Shaping a minibinder against a putative bacteriophage protein

The target, a putative bacteriophage protein from Acetobacteraceae: MPMLDVSDLLDDPDFCQTIVVTRMQDGTDGRGEATVEKTTFEFHGVVVPITSQELLRLPDAERLSGGISLYSRFNLLAGDGALSADEIIANNKTYTVVSVDDWGAFGAGFSVARCALLALQNED

The starting binder, 94 residues long: SKERRKRLRRKLIIIIRAMAEIAKASEEDKEGIRYIEELLRNGGSPEEVLEQMRKALRRMARNEEEPKPQIELLALLIDILAEKLEKEEKEEDQ

Structure prediction before any mutation:
């Protein structure tokens, strides 16, 4: 019997909300100059605040205070030294993706992204 | 409404079937799933069914040395449904 697709419930409106994600990618223009390309996607995900008890088990607790866990079928990107992390908007707040645990190799699959709240900046 | 309860029942069935797949390895856990299925079949309240589902998941998780991602997801979905049900009851009382 195939595993039941509970991951399909992650797209169910009783559980999910629409998440806007911005992805920054390096590129070159037609003259060979370095550029940063900004791409926006929408997907459905389940947003859960990160609790104080979860923070005790997480390696980046200071960054993740006030953050969220995002359960979805979308492949979010955590940054490394050369690649920018995805930025997401959920509940009128902006977050950066700190880590992604991908369980897509088993059954229907899903991922869990730990996202840190971005500090608001005054851009006057 | 009848349609909302029908949609909720379908979601409960999906989650319970997923729990049953995890429970196959343990006779105790299989018995817990059968109890929940009987409770739902006999018209048990959604609140009671969700609470029994939560208890069964905690038992399954206790038997594991490492958290299983499927158990964590199912617990999350159960908690979200329970919260929505509680909110609907408060709104009806206002």
């Amino acid at each position: 019997m195939p595993m039941l697709d509970v991951s399909d419930l992650l797209d169910d409106p009783d559980f999910c909300q629409t998440i806007v994600v911005t992805r920054m990618q390096d590129g070159t223009d037609g003259r060979g100059e370095a550029t940063v390309e900004k791409t926006t996607f929408e997907f459905h995900g389940v947003v859960v605040p990160i609790t104080s008890q979860e923070l005790l088990r997480l390696p980046d607790a200071e960054r993740l205070s006030g953050g969220i866990s995002l359960y979805s079928r979308f492949n979010l990107l955590a940054g490394d030294g050369a690649l920018s992390a995805d930025e997401i908007i959920a509940n009128n707040k902006t977050y950066t993706v700190v880590s992604v645990d991908d369980w897509g190799a088993f059954g229907a699959g899903f991922s869990v992204a730990r996202c840190a709240l971005l500090a608001l900046q005054n851009e006057d | 409404s009848k349609e909302r309860r029908k949609r909720l029942r379908r979601k409960l069935i999906i989650i319970i079937r997923a729990m049953a797949e995890i429970a196959k390895a343990s006779e105790e856990d299989k018995e817990g799933i059968r109890y929940i299925e009987e409770l739902l079949r006999n018209g048990g309240s959604p609140e009671e069914v969700l609470e029994q589902m939560r208890k069964a998941l905690r038992r399954m998780a206790r038997n594991e040395e490492e958290p299983k991602p499927q158990i964590e997801l199912l617990a999350l979905l159960i908690d979200i449904l329970a919260e929505k049900l509680e909110k609907e009851e408060k709104e009806e009382d206002q």

The target site has a nonpolar surface, including helical Val6 and Leu9, loop residue Phe15, and strand residues Val46, Val48, Tyr71, Trp103 and Phe110. Beside it, Asp12 and Asp14 make an acidic loop. The binder meets this site with helices 1 and 4. All structures and effects here come from computation, with none measured by experiment.

1. Q: What does swapping binder lysine 11 to methionine, in helix 1, do? A: It ranks worse than the start and is dropped. Lys11 forms salt bridges with target Asp12 and Asp14. Met11 lies against target Leu9, Asp14 and Phe15 but has no charge. Binder Arg7 takes up the bridges, apparently without making up the difference.

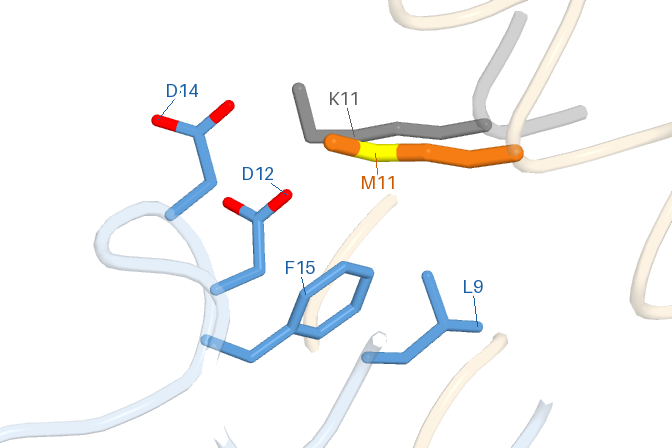
Lysine 11 to methionine, with the old side chain gray, the new one orange, and target Leu9, Asp12, Asp14 and Phe15 blue. Only one of the repeated predictions is pictured each time, with dashes for its possible hydrogen bonds; only those that persist from model to model count as bonds in the text.

2. Q: How does leucine 73 to proline, in binder helix 4, fare? A: The predicted loss is large. Leu73 rests against target Tyr71 and Phe110, whereas the proline variant cannot be placed reliably. Proline lacks the backbone hydrogen a helix needs, so it may distort helix 4 as well as remove nonpolar contact.

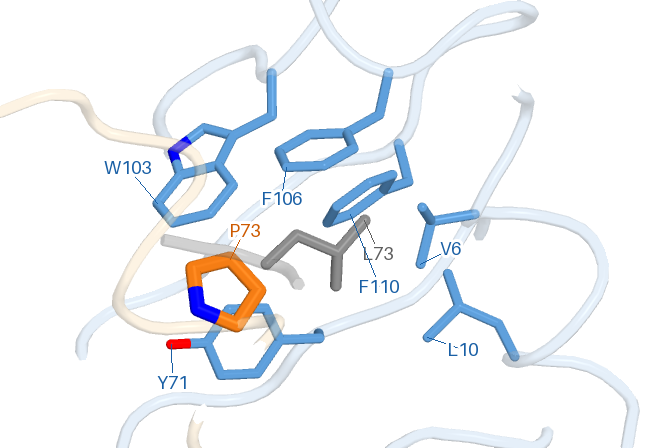
Leucine 73 to proline, with target Tyr71, Trp103, Phe106 and Phe110.

3. Q: What if binder lysine 11 to methionine is paired with isoleucine 80 to glutamine, in helix 4? A: The pair ranks far worse than the start. No dependable model of the complex emerges. Since Met11 alone costs less, putting a polar group where Ile80 touches target Phe15 probably adds to the harm.

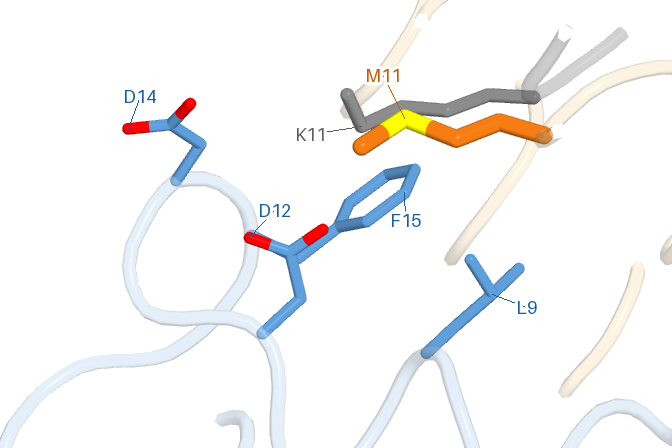
Lysine 11 to methionine, near target Leu9, Asp12, Asp14 and Phe15.

4. Q: What comes of binder lysine 11 to leucine, leucine 76 to glutamate and leucine 77 to tyrosine? A: The predicted effect is strongly negative, and the start remains the best design so far. Leu76 originally covers target Val46, Val48 and Tyr71, and Leu77 covers target Leu9 and Phe15. A buried charge, a bulky ring or the loss of Lys11's bridges could each hurt, but the new arrangement is too uncertain to read.

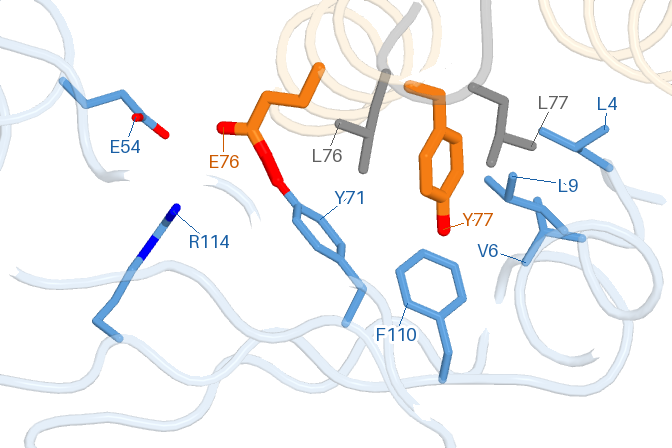
Leucine 77 to tyrosine and leucine 76 to glutamate, with target Val6, Leu9, Tyr71 and Phe110.

5. Q: How does binder leucine 76 to valine fare? A: It gives a predicted gain and is carried forward. Val76 keeps target Val48 and Tyr71 and lets go of Val46, while binder Leu73 now reaches target Leu10. A shorter nonpolar side chain may let helix 4 settle more comfortably.

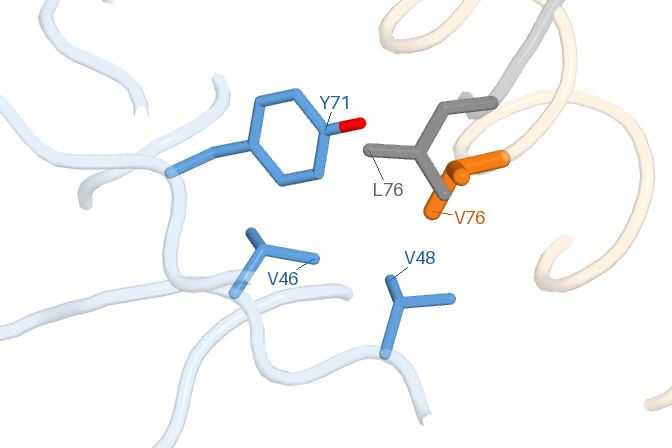
Leucine 76 to valine, with target Val46, Val48 and Tyr71.

6. Q: What do leucine 77 to phenylalanine and lysine 84 to glutamate, both in binder helix 4, do? A: They rank worse than the step 5 design and are dropped. Phe77 adds target Leu10 to Leu9 and Phe15, but Glu84 only grazes target Asp14, where Lys84 rested. Binder Lys11 and Glu72 lose their bridges to target Asp12 and Arg57, respectively. Repulsion from the acidic loop or crowding by the ring could be responsible.

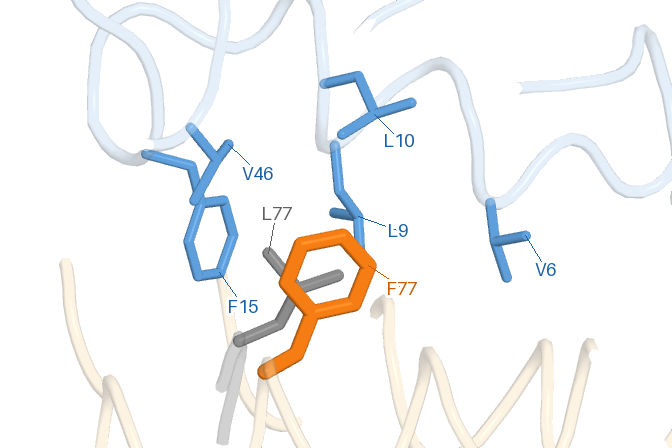
Leucine 77 to phenylalanine, with target Leu9, Leu10 and Phe15.

7. Q: What follows from isoleucine 14 to lysine and isoleucine 15 to valine, in binder helix 1? A: The predicted effect is positive, and both swaps stay. Ile14 touches target Leu4, Val6 and Leu9. In the repositioned binder, Lys14 keeps Leu9, forms salt bridges with target Asp8 and Asp12, and hydrogen-bonds to the Asp8 backbone. Binder position 15 moves from target Leu9 to Phe15. Lysine's greasy stem and charged tip seem suited to this border, though neither swap is tested alone.

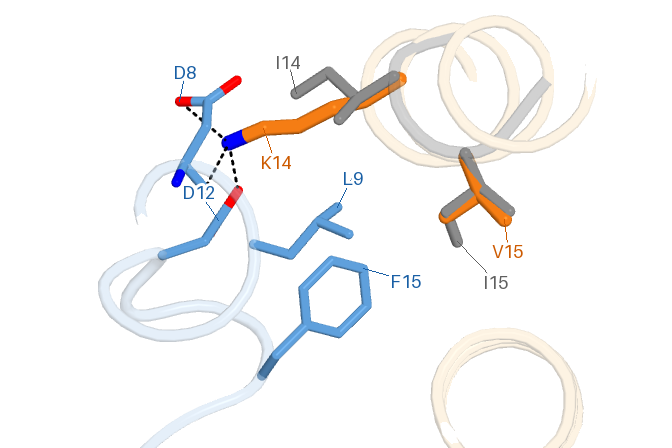
Isoleucine 14 to lysine and isoleucine 15 to valine, with the old binder overlaid on the new pose beside target Asp8, Leu9, Asp12 and Phe15.

8. Q: What about proline 69 to leucine with lysine 84 to methionine, in binder helix 4? A: This is a predicted loss against the step 7 design. Leu69 meets target Trp103 and Phe110, as proline does, while Met84 nearly leaves target Asp14. Binder Lys14 also loses its packing and hydrogen bond with target Asp8. Removing a positive charge near the acidic loop may contribute.

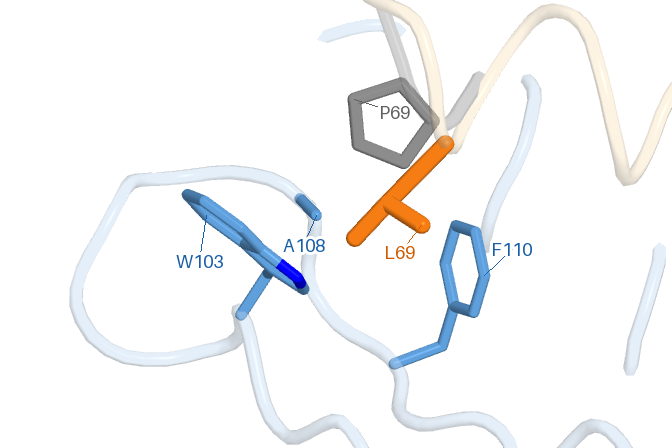
Proline 69 to leucine, with target Trp103, Ala108 and Phe110.

9. Q: How do binder proline 69 to leucine, glutamate 72 to arginine and leucine 77 to serine fare? A: Together they rank worse. Leu69 spreads onto target Asp102, Ser111 and Val112. Arg72 pairs with target Asp101 but sits near the like charge of target Arg114, formerly Glu72's partner. Ser77 keeps target Phe15 and gives up Leu9 and Val46. Repulsion and thinner nonpolar cover plausibly outweigh the added contacts.

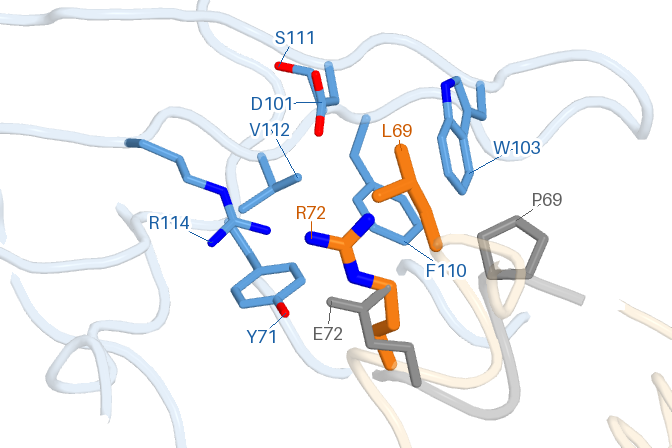
Proline 69 to leucine and glutamate 72 to arginine, with target Tyr71, Asp101, Trp103, Phe110 and Arg114.

10. Q: What results from binder lysine 14 to tyrosine, leucine 74 to tryptophan and lysine 84 to histidine? A: A large predicted loss follows. The binder shifts, and Tyr14 touches target Leu4 in place of Lys14's bridges to target Asp8 and Asp12. In helix 4, Trp74 meets target Val6 and His84 hydrogen-bonds to the target Asp14 backbone. The missing bridges are a likely cause, though tryptophan's bulk may matter too.

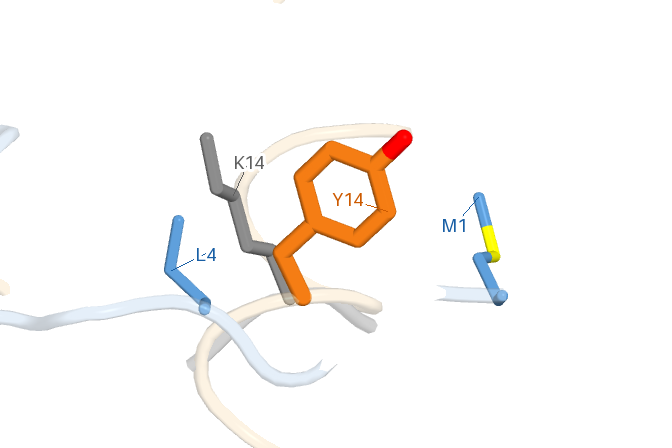
Lysine 14 to tyrosine, with the old binder overlaid on the new pose beside target Met1 and Leu4.

11. Q: What does binder isoleucine 80 to glutamine do alone? A: Its predicted effect is negative, so the step 7 design stands. Ile80 leans on target Phe15, whereas Gln80 only brushes Phe15 and Val46. Binder Arg7 and Lys11 also lose their bridges to target Asp14. A polar amide appears ill-suited to this nonpolar patch.

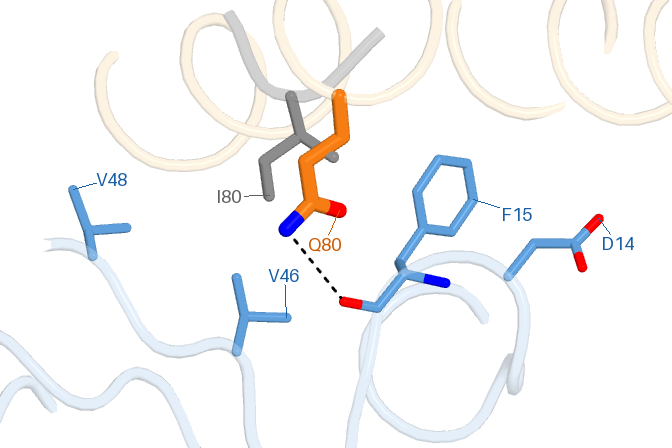
Isoleucine 80 to glutamine, with target Asp14, Phe15, Val46 and Val48.

12. Q: What comes of binder lysine 11 to methionine, glutamate 21 to isoleucine and glutamate 66 to glutamine? A: The combination ranks better and becomes the best design so far. The binder shifts, and Met11 gives up Lys11's bridges to lie against target Asp14 and Phe15. In helix 1, Ile21 covers target Leu4 and Asp5, where Glu21 hardly reached Leu4. Loop residue 66 has no lasting target contact before or after. Binder Arg10 gains a salt bridge to target Asp14, and Arg7 a hydrogen bond to its backbone. Unlike in step 1, Lys14 is there to serve the acidic loop, which may make Met11 affordable, but no single swap can be credited.

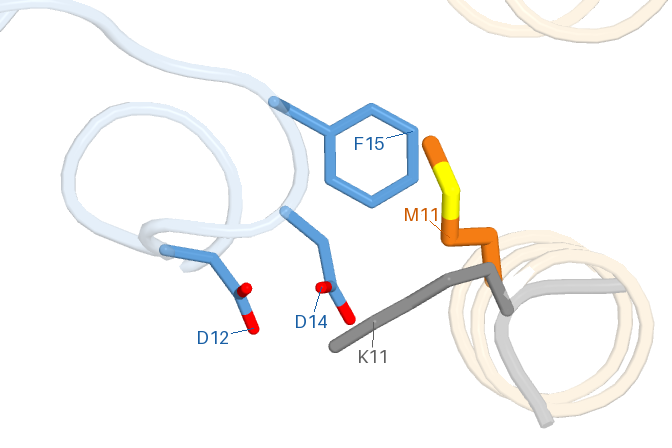
Lysine 11 to methionine, with target Asp12, Asp14 and Phe15.

13. Q: How does alanine 18 to lysine, in binder helix 1, fare with isoleucine 80 to glutamine? A: It brings a predicted loss against the step 12 design. Lys18 keeps alanine's contact with target Val6, adding Leu9 and a bridge to Asp8. Gln80 trades packing against target Val48 for a hydrogen bond to the Val47 backbone. Binder Ile21 and Ile22 leave target Asp5 and Val6, so the new polar links may not repay the lost packing.

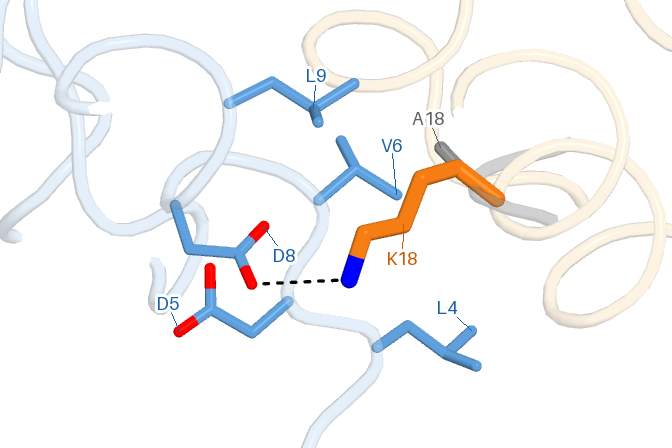
Alanine 18 to lysine, with target Asp5, Val6, Asp8 and Leu9.

14. Q: What do arginine 7 to tyrosine and valine 15 to phenylalanine, in binder helix 1, do? A: They rank far worse. Tyr7 hydrogen-bonds to target Asp14 but cannot keep arginine's salt bridge. The binder's new Phe15 touches target Leu9 as well as target Phe15, while binder Lys14 loses its bridge to target Asp14 and its packing against Asp12 and Phe15. Lost charge and crowding are both plausible causes.

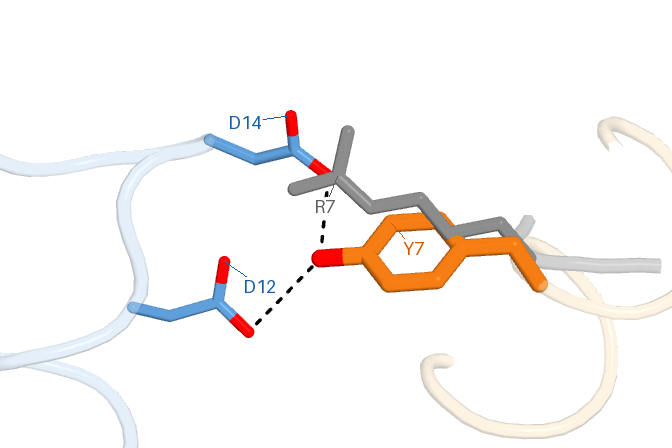
Arginine 7 to tyrosine, with the old binder overlaid on the new pose beside target Asp12 and Asp14.

15. Q: What does binder alanine 18 to lysine do alone? A: The predicted effect is negative. Lys18 keeps target Val6 and adds Leu9, a bridge to Asp8 and a hydrogen bond to the Asp5 backbone. Only binder Ile21's contact with target Asp5 disappears, so the contacts do not readily explain the result.

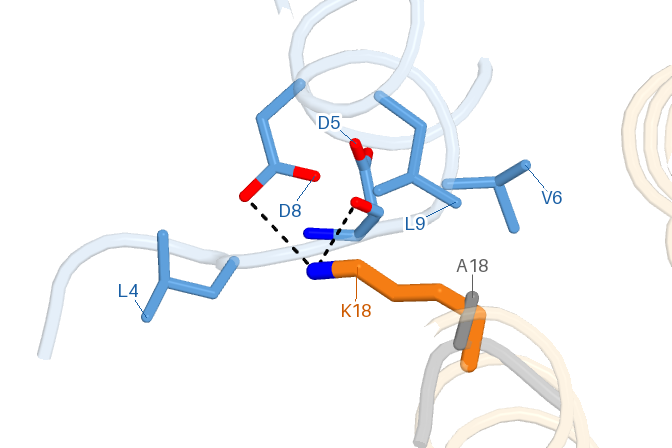
Alanine 18 to lysine, near target Leu4, Asp5, Val6, Asp8 and Leu9.

16. Q: What if binder alanine 18 to lysine and isoleucine 80 to glutamine come with proline 67 to histidine, in a loop? A: The design ranks worse and is dropped. Lys18 again bridges to target Asp8, position 67 moves from target Phe106 to Leu4, and Gln80 loses target Val48. Binder Ile21 leaves target Asp5, while Ile22 and Leu73 leave target Val6. Lost packing may again be the cost, with histidine's share unclear.

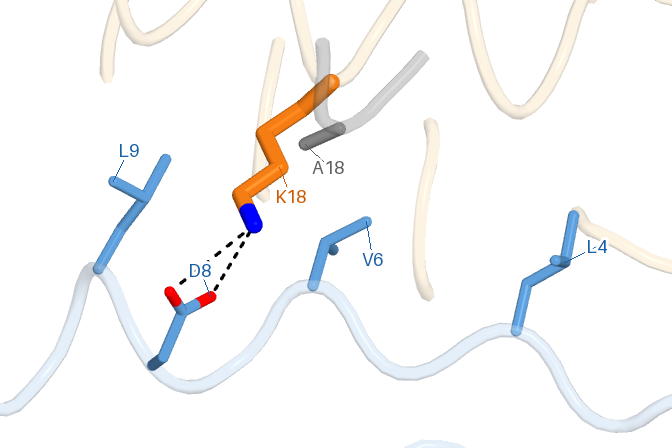
Alanine 18 to lysine, with target Leu4, Val6, Asp8 and Leu9.

The best design overall comes from step 12: SKERRKRLRRMLIKVIRAMAIIAKASEEDKEGIRYIEELLRNGGSPEEVLEQMRKALRRMARNEEQPKPQIELLAVLIDILAEKLEKEEKEEDQ

It ranks far better than the start, and its interface is predicted with confidence. It carries leucine 76 to valine, isoleucine 14 to lysine, isoleucine 15 to valine, lysine 11 to methionine, glutamate 21 to isoleucine and glutamate 66 to glutamine.

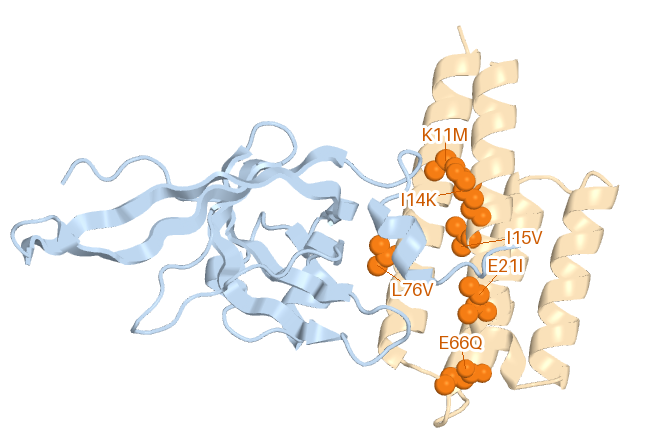
The final complex, with the target pale blue, the binder pale orange and side chains that differ from the start as orange spheres.

Against this target, the predictions favor positive charge on helix 1 facing the acidic loop: binder Arg7, Arg10 and Lys14 pair with target Asp14, and Lys14 also with Asp12. In that setting, position 11 can be methionine. The favored design has compact Val15 and Ala18 against target Phe15 and Val6, and nonpolar Ile21 and Ile22 over target Leu4 and Val6.

On helix 4, the predictions favor nonpolar side chains of modest size: Pro69 and Leu73 against the target's aromatic residues, Val76 and Ile80 at target Val48, Leu74 at target Val6, and Leu77 at target Leu9 and Phe15. They argue against proline at binder position 73, glutamine at 80, lysine at 18, and methionine at 11 in the otherwise unchanged start. Less directly, combined swaps warn against aromatic rings at 7, 14, 15, 74 and 77, serine at 77, arginine at 72, and acids at 76 or 84.